Refining a nanobody against RNA polymerase subunit sigma-70

The target, from bacterial RNA polymerase subunit sigma-70: MEDNRIVDLYWTRNESAITETASKYGKYCYAIAYNILYNQEDADESVNDTYLSAWNAMPPHRPSILSSFLGKITRRISLKKWRDSHRDKRGGGEVSLALDELSECVPSNVMVEEEIIAAELSKELNLFIANLPTTERKVFLCRYWYLDSIEQISADFCFSNSKVKSMLHRTRAKLLSHLKKEGVV

The starting binder, a nanobody of 124 residues: EVQLVESGGGLVQPGGSLRLSCAASGFPFDLYEMSWVRQAPGKGLEWIGRIDIRGKTQYNPSLESLVTISRDNSKNTLYLQMNSLRAEDTATYYCAREPFDILGLFPFGGFDVWGQGTTVTVSS

Predicted complex (target, then binder):
Amino acid sequence: MEDNRIVDLYWTRNESAITETASKYGKYCYAIAYNILYNQEDADESVNDTYLSAWNAMPPHRPSILSSFLGKITRRISLKKWRDSHRDKRGGGEVSLALDELSECVPSNVMVEEEIIAAELSKELNLFIANLPTTERKVFLCRYWYLDSIEQISADFCFSNSKVKSMLHRTRAKLLSHLKKEGVV
Amino acid sequence: EVQLVESGGGLVQPGGSLRLSCAASGFPFDLYEMSWVRQAPGKGLEWIGRIDIRGKTQYNPSLESLVTISRDNSKNTLYLQMNSLRAEDTATYYCAREPFDILGLFPFGGFDVWGQGTTVTVSS
């Protein structure tokens, strides 16, 4: 089914919208969720929550690119689920370690409640990333956007694990300093 | 200024192949994820696929067997290879840049920079 027809199903409150979304984009959304959560049941839940979020957002939202819309919803829901699990200190694995490292720089209370403060934090983080030297930026994005392991980053950049860890530590220190200077933390 | 310029469109016969190019300028191209999007006459936008900063690709499931996305960071150029073209592949093809949202705080964002598009016509 064409994406515009799927969006029309949401707008006409036809519940087959969810079936058509799952048929076309279910594996895409699952891959996004699993790369964050590394748990099949949690990823399945995130994908189902994505469909509910899309249902509640359309109307009034009408995405011009349905896959981009769904992918971003899935990432947001999966990161929120990860943050809730991390607060309970139950999760493990490489993704938990990467996001735990980043939480050292980002206030947990901002991430929970305030859309306006979250918007300001997101803008400052993107500015910080945009101003990083090329290699530092690539390593930072691989770790915190793509959630790659230290070993994978080391292999990709031909760096030692120690060098990658040192680069990430220094970049996080710069980020914390930047956020304090801008009054976000 | 940040700019994306597509080229390589034109008339092609059914069953033919075509490679589109997107020249990027005004930003550090190698540090951004890039996508191809198309719009057939009278239709909505259809996402074709994405290539990330690592060079990994993800495709629209309905187009996965027909397309290949690649990038040449030394030339600041994004490519779309299309094979076994059909009349329904007639469209304007756009390249687009997606901003990062590391914290996942703004999941409804789309592409922040678009090219002007290049037209592909598949016809006898």

The site is mostly helical. The binder's CDR1 and CDR2 loops meet the target around Lys138 and Tyr146, its CDR3 loop lies against the target helices bearing Lys72, Leu125 and Trp145, and its framework covers target Ile65. Numbering runs sequentially along each chain, and every substitution is in the binder. All structures and outcomes are computed, not measured, with each effect drawn from a comparison of predicted interfaces.

Each design is built from and compared with the working design, the best so far.

Design 1 makes I102L in CDR3. Binder Ile102 sits against target Leu125, Ile129, Tyr144 and Trp145, and its backbone hydrogen-bonds to Arg75. In which direction does I102L push predicted binding?

Result: Nowhere much, so the starting design stays. Leucine keeps the backbone bond and trades target Leu125 for Phe140, suggesting that this hydrophobic patch accepts either shape.

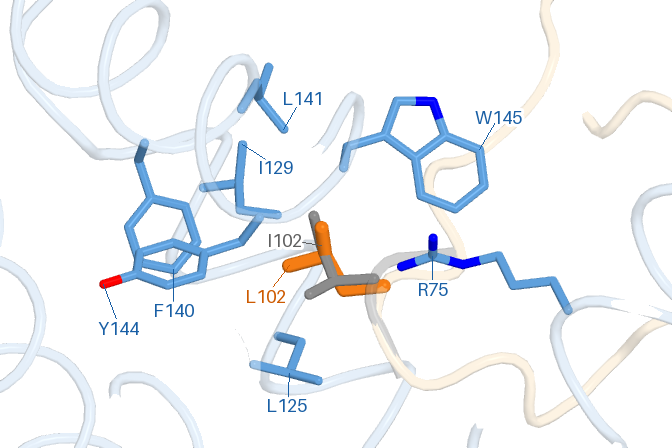
I102L near target Phe140, Tyr144 and Trp145, with the old side chain gray, the new one orange and target residues blue. Dashes in these pictures mark polar contacts in a single prediction; the description keeps to bonds found in a majority of the models.

Design 2 makes E33D in CDR1, where Glu33 hydrogen-bonds to target Trp145 and Tyr146. Is this variant predicted to bind less or more avidly?

Result: More avidly, and E33D enters the working design. Aspartate keeps both bonds, while binder Leu31 gains a backbone bond to target Arg137, and binder Tyr32 and Ile53 reach target Arg137 and Lys138, respectively. The shorter side chain probably lets the loops settle closer.

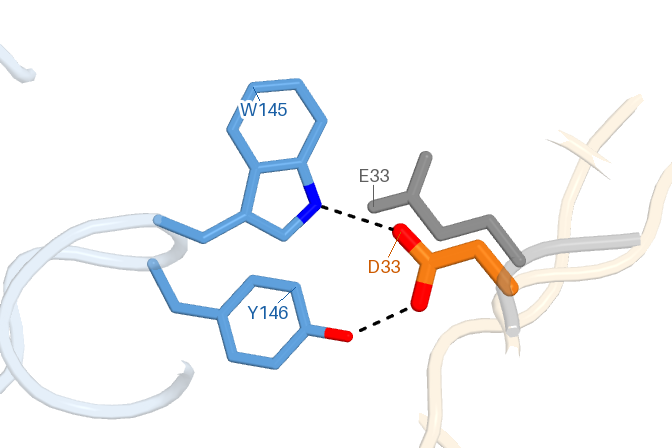
E33D beside target Trp145 and Tyr146.

Design 3 combines Y32E in CDR1 with F100E and F111Y in CDR3. Binder Tyr32 touches target Arg137, Phe100 rests on target Ile129, Leu141 and Trp145, and Phe111 covers target Ile65. What happens to modelled recognition?

Result: It suffers, and the set is dropped. Both glutamates form salt bridges with target Arg137, and binder Tyr111 still covers target Ile65. Placing a charge against the hydrophobic patch may cost more than the bridges repay, though no substitution is tested alone.

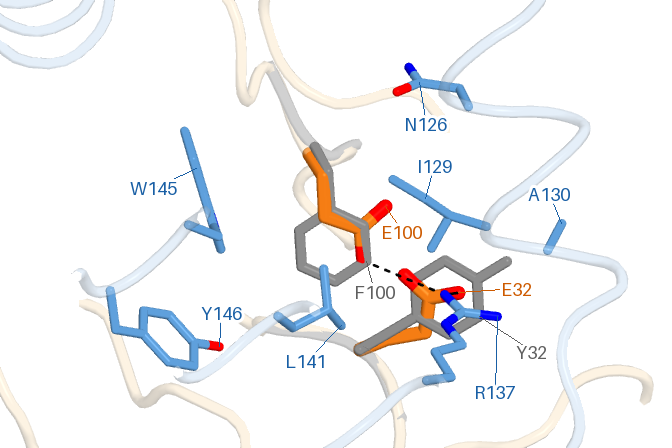
F100E and Y32E near target Arg137, Leu141 and Trp145.

Design 4 combines Y32D, D33I and G104Q. In CDR1, Tyr32 touches target Arg137 and Asp33 bonds to target Trp145 and Tyr146; in CDR3, Gly104 grazes target Arg75, Arg76 and Leu79. What would you expect this to do to binding strength?

Result: Probably weaken it greatly, so the working design stands. The prediction cannot place the binder reliably, leaving no contacts to explain the loss.

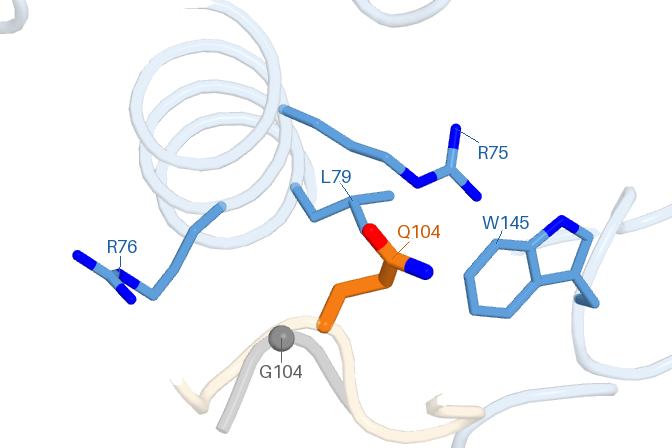
G104Q near target Arg75, Arg76 and Leu79.

Design 5 makes D101Y in CDR3, where Asp101 only brushes target Arg75, Ser122 and Trp145. Which way does predicted binding move?

Result: Sharply downward, and aspartate stays. Tyrosine lies against target Arg75 and Trp145, but the binder shifts and CDR1 loses contacts with target Thr134 and Arg137. The ring seems to need room that the original pose lacks.

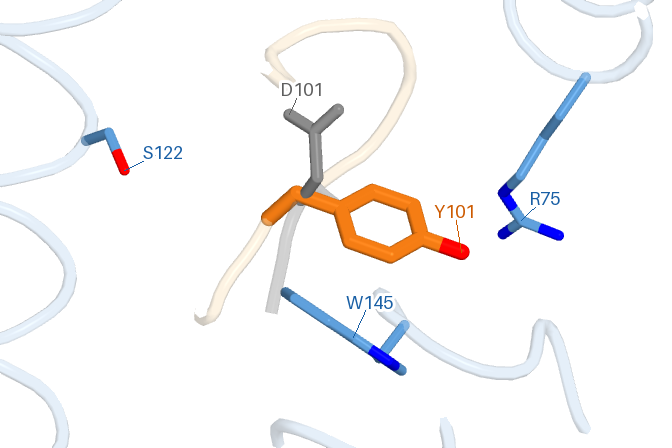
D101Y near target Arg75, Ser122 and Trp145.

Design 6 combines R54N, G110A and F111Y. Arg54 in CDR2 lies on target Cys142 and Tyr146 and forms a salt bridge with Asp148. In CDR3, Gly110 skims target Lys72 and Phe111 covers target Ile65. Should we expect less or more avid binding?

Result: Far less avid in the prediction, and the set is discarded. No dependable pose emerges. Asparagine cannot form the salt bridge, but its share of the loss is unknown.

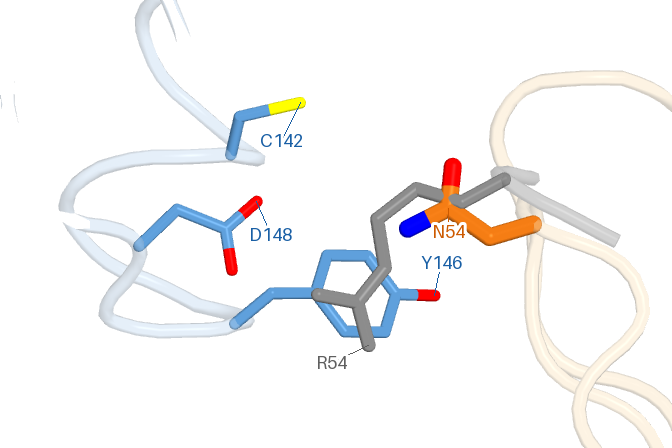
R54N near target Cys142, Tyr146 and Asp148.

Design 7 joins D33T to the CDR3 substitutions P99R and F106M. Binder Asp33 bonds to target Trp145 and Tyr146, Pro99 grazes target Asn126, and Phe106 rests on target Ala119 and Ser122. How does computed recognition respond?

Result: It suffers badly, so none is kept. Threonine bonds only to target Tyr146, arginine makes little contact, and methionine keeps phenylalanine's partners. CDR1 also loses contacts with target Arg137 that arrived with E33D, which hints at position 33 without isolating it.

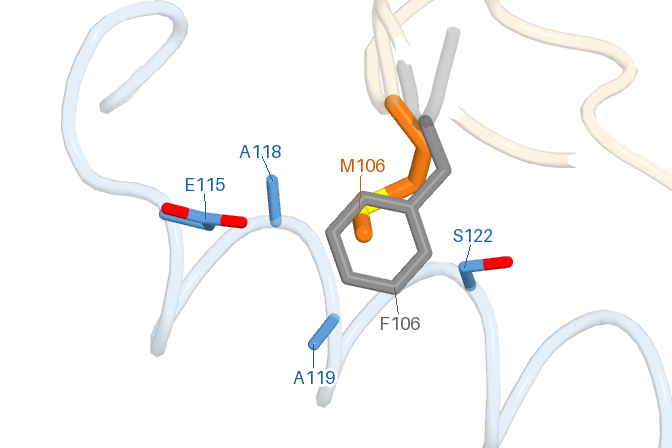
F106M near target Ala119 and Ser122.

Design 8 combines D33M, D101I and G109Y. Binder Asp33 bonds to target Trp145 and Tyr146, Asp101 brushes target Arg75, Ser122 and Trp145, and the backbone of CDR3's Gly109 bonds to target Lys72. What is the expected effect on binding strength, if any?

Result: Probably a severe weakening, and the working design is unchanged. The modelled pose is too uncertain to separate lost polar groups from added bulk as causes.

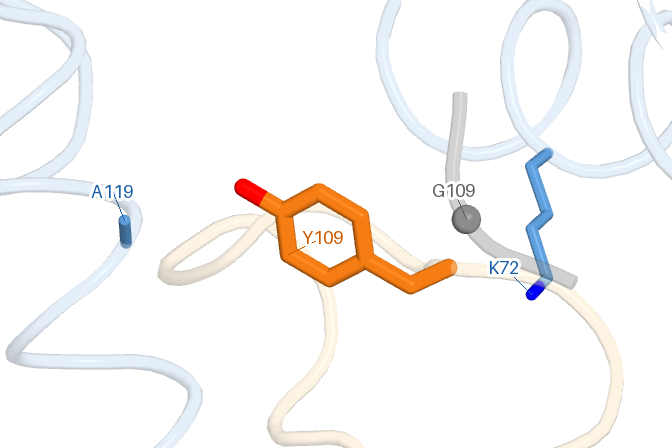
G109Y near target Lys72 and Ala119, with the variant laid onto the earlier design's pose.

Design 9 combines L31N, L105R and F106M. Leu31 in CDR1 touches target Thr134, Arg137 and Lys138. In CDR3, Leu105 meets target Met111, Ala118, Leu121 and Ser122, and Phe106 meets target Ala119 and Ser122. In which direction is predicted binding pushed?

Result: Downward, so the set is left behind. All three positions lose partners, and the backbone bonds from binder positions 31 and 105 to target Arg137 and Arg76 disappear. Polar replacements plausibly fit these surfaces less snugly than the leucines.

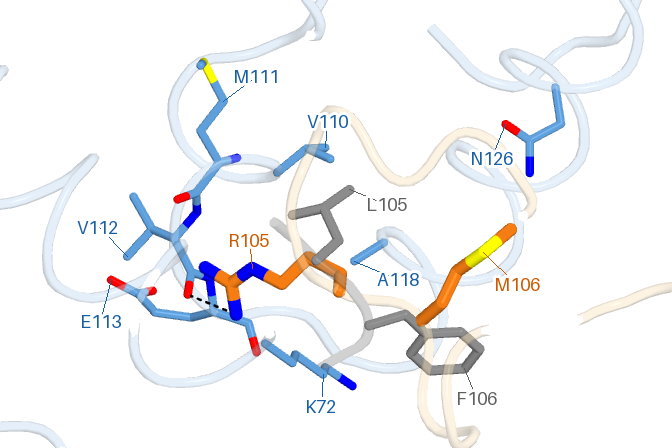
L105R and F106M near target Met111 and Ala118.

Design 10 makes L103Y in CDR3, where Leu103 nestles among target Val106, Met111, Leu121 and Leu125. Does the modelled variant bind less or more avidly?

Result: Much less avidly, and leucine stays. Tyrosine retains only target Val106 and Leu121, and binder Ile102 and Leu105 lose contacts too. The hydrophobic pocket appears unsuited to a larger ring with a polar tip.

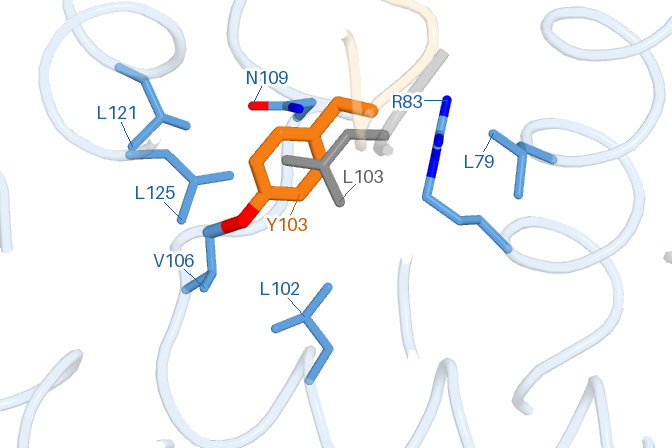
L103Y near target Val106, Leu121 and Leu125.

Design 11 combines F29V, P99E and G109S. Phe29 in CDR1 has no lasting target contact, binder Pro99 grazes target Asn126, and the Gly109 backbone bonds to target Lys72. What is the effect on predicted recognition?

Result: It improves, and all three join the working design. Serine keeps the backbone bond and adds another hydrogen bond to target Lys72, while glutamate lies near that lysine. These polar partners may outweigh small losses at target Tyr25, Met111 and Thr134, but no single substitution can take the credit.

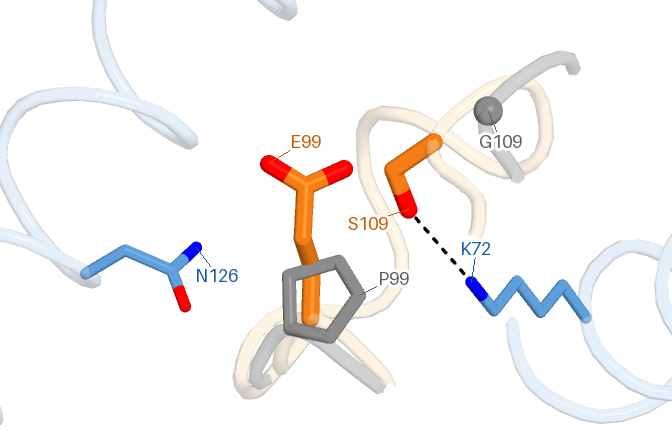
G109S and P99E near target Lys72 and Asn126.

Design 12 makes G104F in CDR3, where Gly104 now just skims target Arg76 and Leu79. What would you expect it to do to binding strength?

Result: Probably weaken it, so glycine stays. The ring lies against target Arg75, Arg76 and Leu79, but binder Ile102 loses its backbone bond to target Arg75, and binder Pro107 leaves target Arg76. The new packing seems to come at its neighbours' expense.

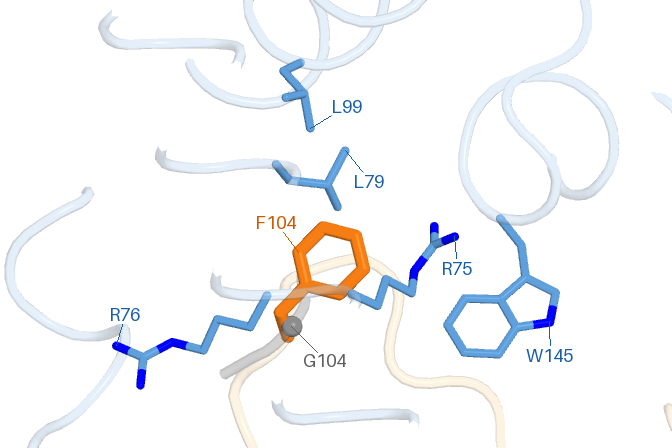
G104F near target Arg75, Arg76 and Leu79.

Design 13 makes P107L in CDR3, where Pro107 rests on target Lys72, Ile73 and Arg76. Which way does this push computed binding?

Result: It stays about level, and proline is retained. Leucine only brushes target Phe69 and Arg76, while binder Leu105 picks up target Ala118. Proline's packing appears dispensable.

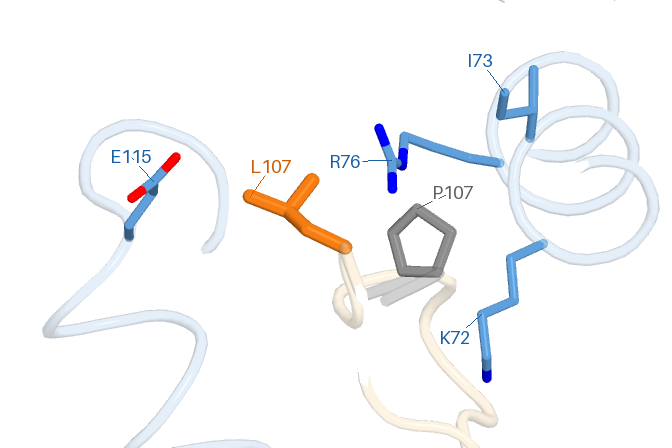
P107L near target Lys72, Ile73 and Arg76.

Design 14 combines R54Q, F100M and L105T. Binder Arg54 pairs with target Asp148, Phe100 lies on target Ile129, Leu141 and Trp145, and Leu105 touches target Leu121. Is predicted binding less or more avid?

Result: Far less avid, and none is carried forward. Glutamine and threonine find hydrogen bonds to target Asp156 and Ser122, respectively, but the salt bridge goes and methionine misses target Trp145. The new bonds probably cannot replace the lost charge pairing and packing.

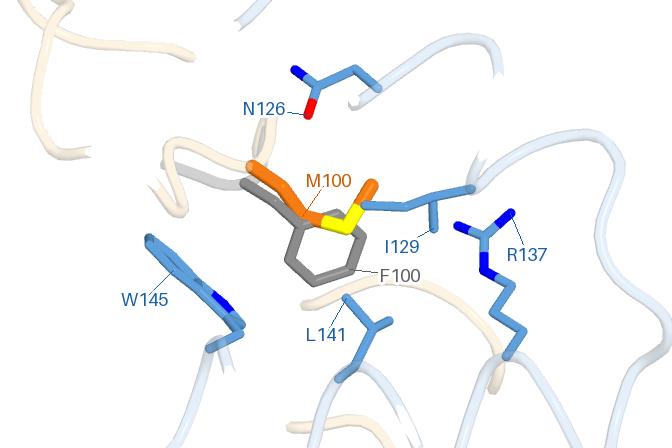
F100M near target Ile129, Leu141 and Trp145.

Design 15 makes F106G in CDR3, where Phe106 rests on target Ala119 and Ser122. How does modelled recognition fare?

Result: It improves, and F106G enters the working design. The backbones of binder Gly104 and Gly106 both gain hydrogen bonds to target Arg76, although some nearby packing is lost. Glycine's flexibility probably lets the loop turn its backbone toward the arginine.

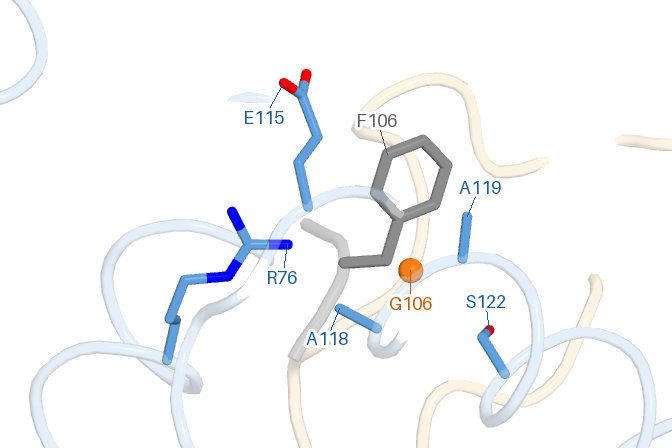
F106G near target Arg76, Ala119 and Ser122.

Design 16 combines D33I, Q58L and F100K. Binder Asp33 bonds to target Trp145 and Tyr146, Gln58 in CDR2 touches target Tyr28, and Phe100 covers target Ile129, Leu141 and Trp145. What change in binding strength, if any, would you predict?

Result: Probably a large drop, so the set is rejected. The binder has no trustworthy placement. Lost hydrogen bonds and a charge on a hydrophobic patch are plausible but unconfirmed causes.

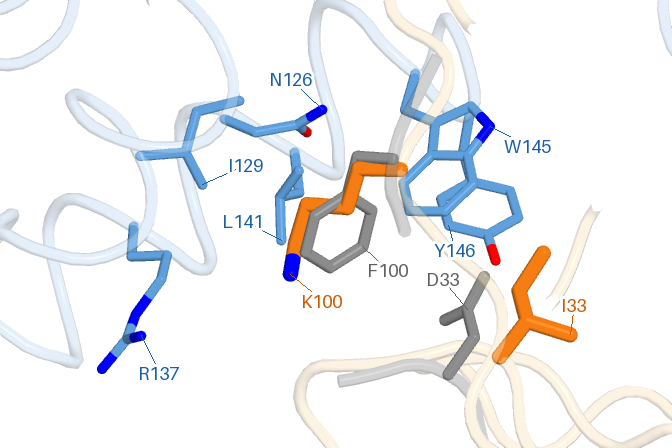
F100K and D33I near target Leu141, Trp145 and Tyr146.

Design 17 makes G110Y in CDR3, where Gly110 lightly touches target Lys72. In which direction does predicted binding go?

Result: It essentially stays put, and glycine remains. Tyrosine settles against target Ser68, Phe69 and Lys72, and the contacts do not explain why this brings no gain.

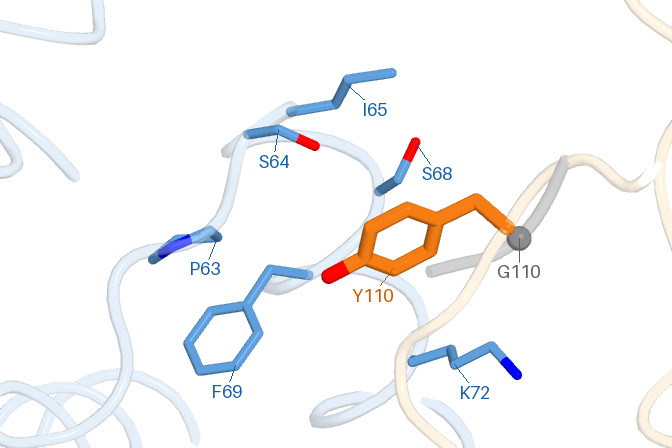
G110Y near target Ser68, Phe69 and Lys72.

The best overall is design 15, which carries F29V, E33D, P99E, F106G and G109S. It is predicted to bind far better than the starting nanobody, with a confidently modelled interface.

Its sequence: EVQLVESGGGLVQPGGSLRLSCAASGFPVDLYDMSWVRQAPGKGLEWIGRIDIRGKTQYNPSLESLVTISRDNSKNTLYLQMNSLRAEDTATYYCAREEFDILGLGPFSGFDVWGQGTTVTVSS

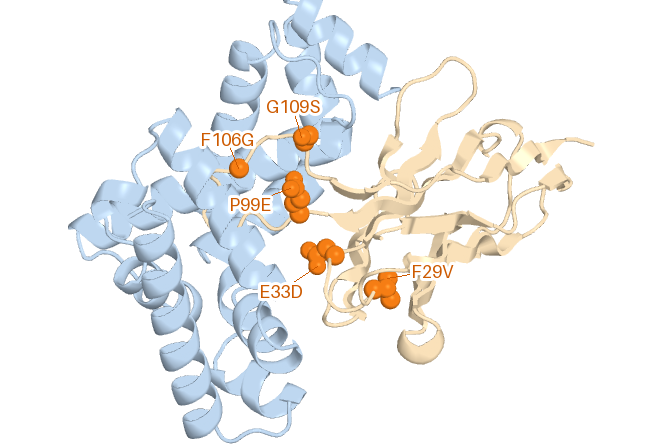
The final complex, with the target pale blue, the binder pale orange and side chains that differ from the start as orange spheres.

What does this target want from a binder? The predictions favor a hydrophobic core in CDR3: phenylalanine at 100 against target Leu141 and Trp145, isoleucine or leucine at 102 beside target Tyr144, and leucine at 103 against target Leu121 and Leu125. Binder Val37, Leu45, Phe111 and Trp114 form another hydrophobic cluster around target Ile65, though none is tested alone.

Around that core, they favor well-placed polar groups: a short aspartate at 33 for target Trp145 and Tyr146, and glycines at 104 and 106 offering their backbones to target Arg76. On the weaker evidence of combined substitutions, they also favor arginine at 54 for target Asp148, leucines at 31 and 105, and serine at 109 with glutamate at 99 near target Lys72.

The predictions argue against aromatic bulk at binder positions 101, 103 and 104 and, less directly, against charge at 100 or hydrophobic residues at 33. They favor side chains that leave their neighbours' packing and backbone bonds in place over larger ones that gain contacts by disturbing them.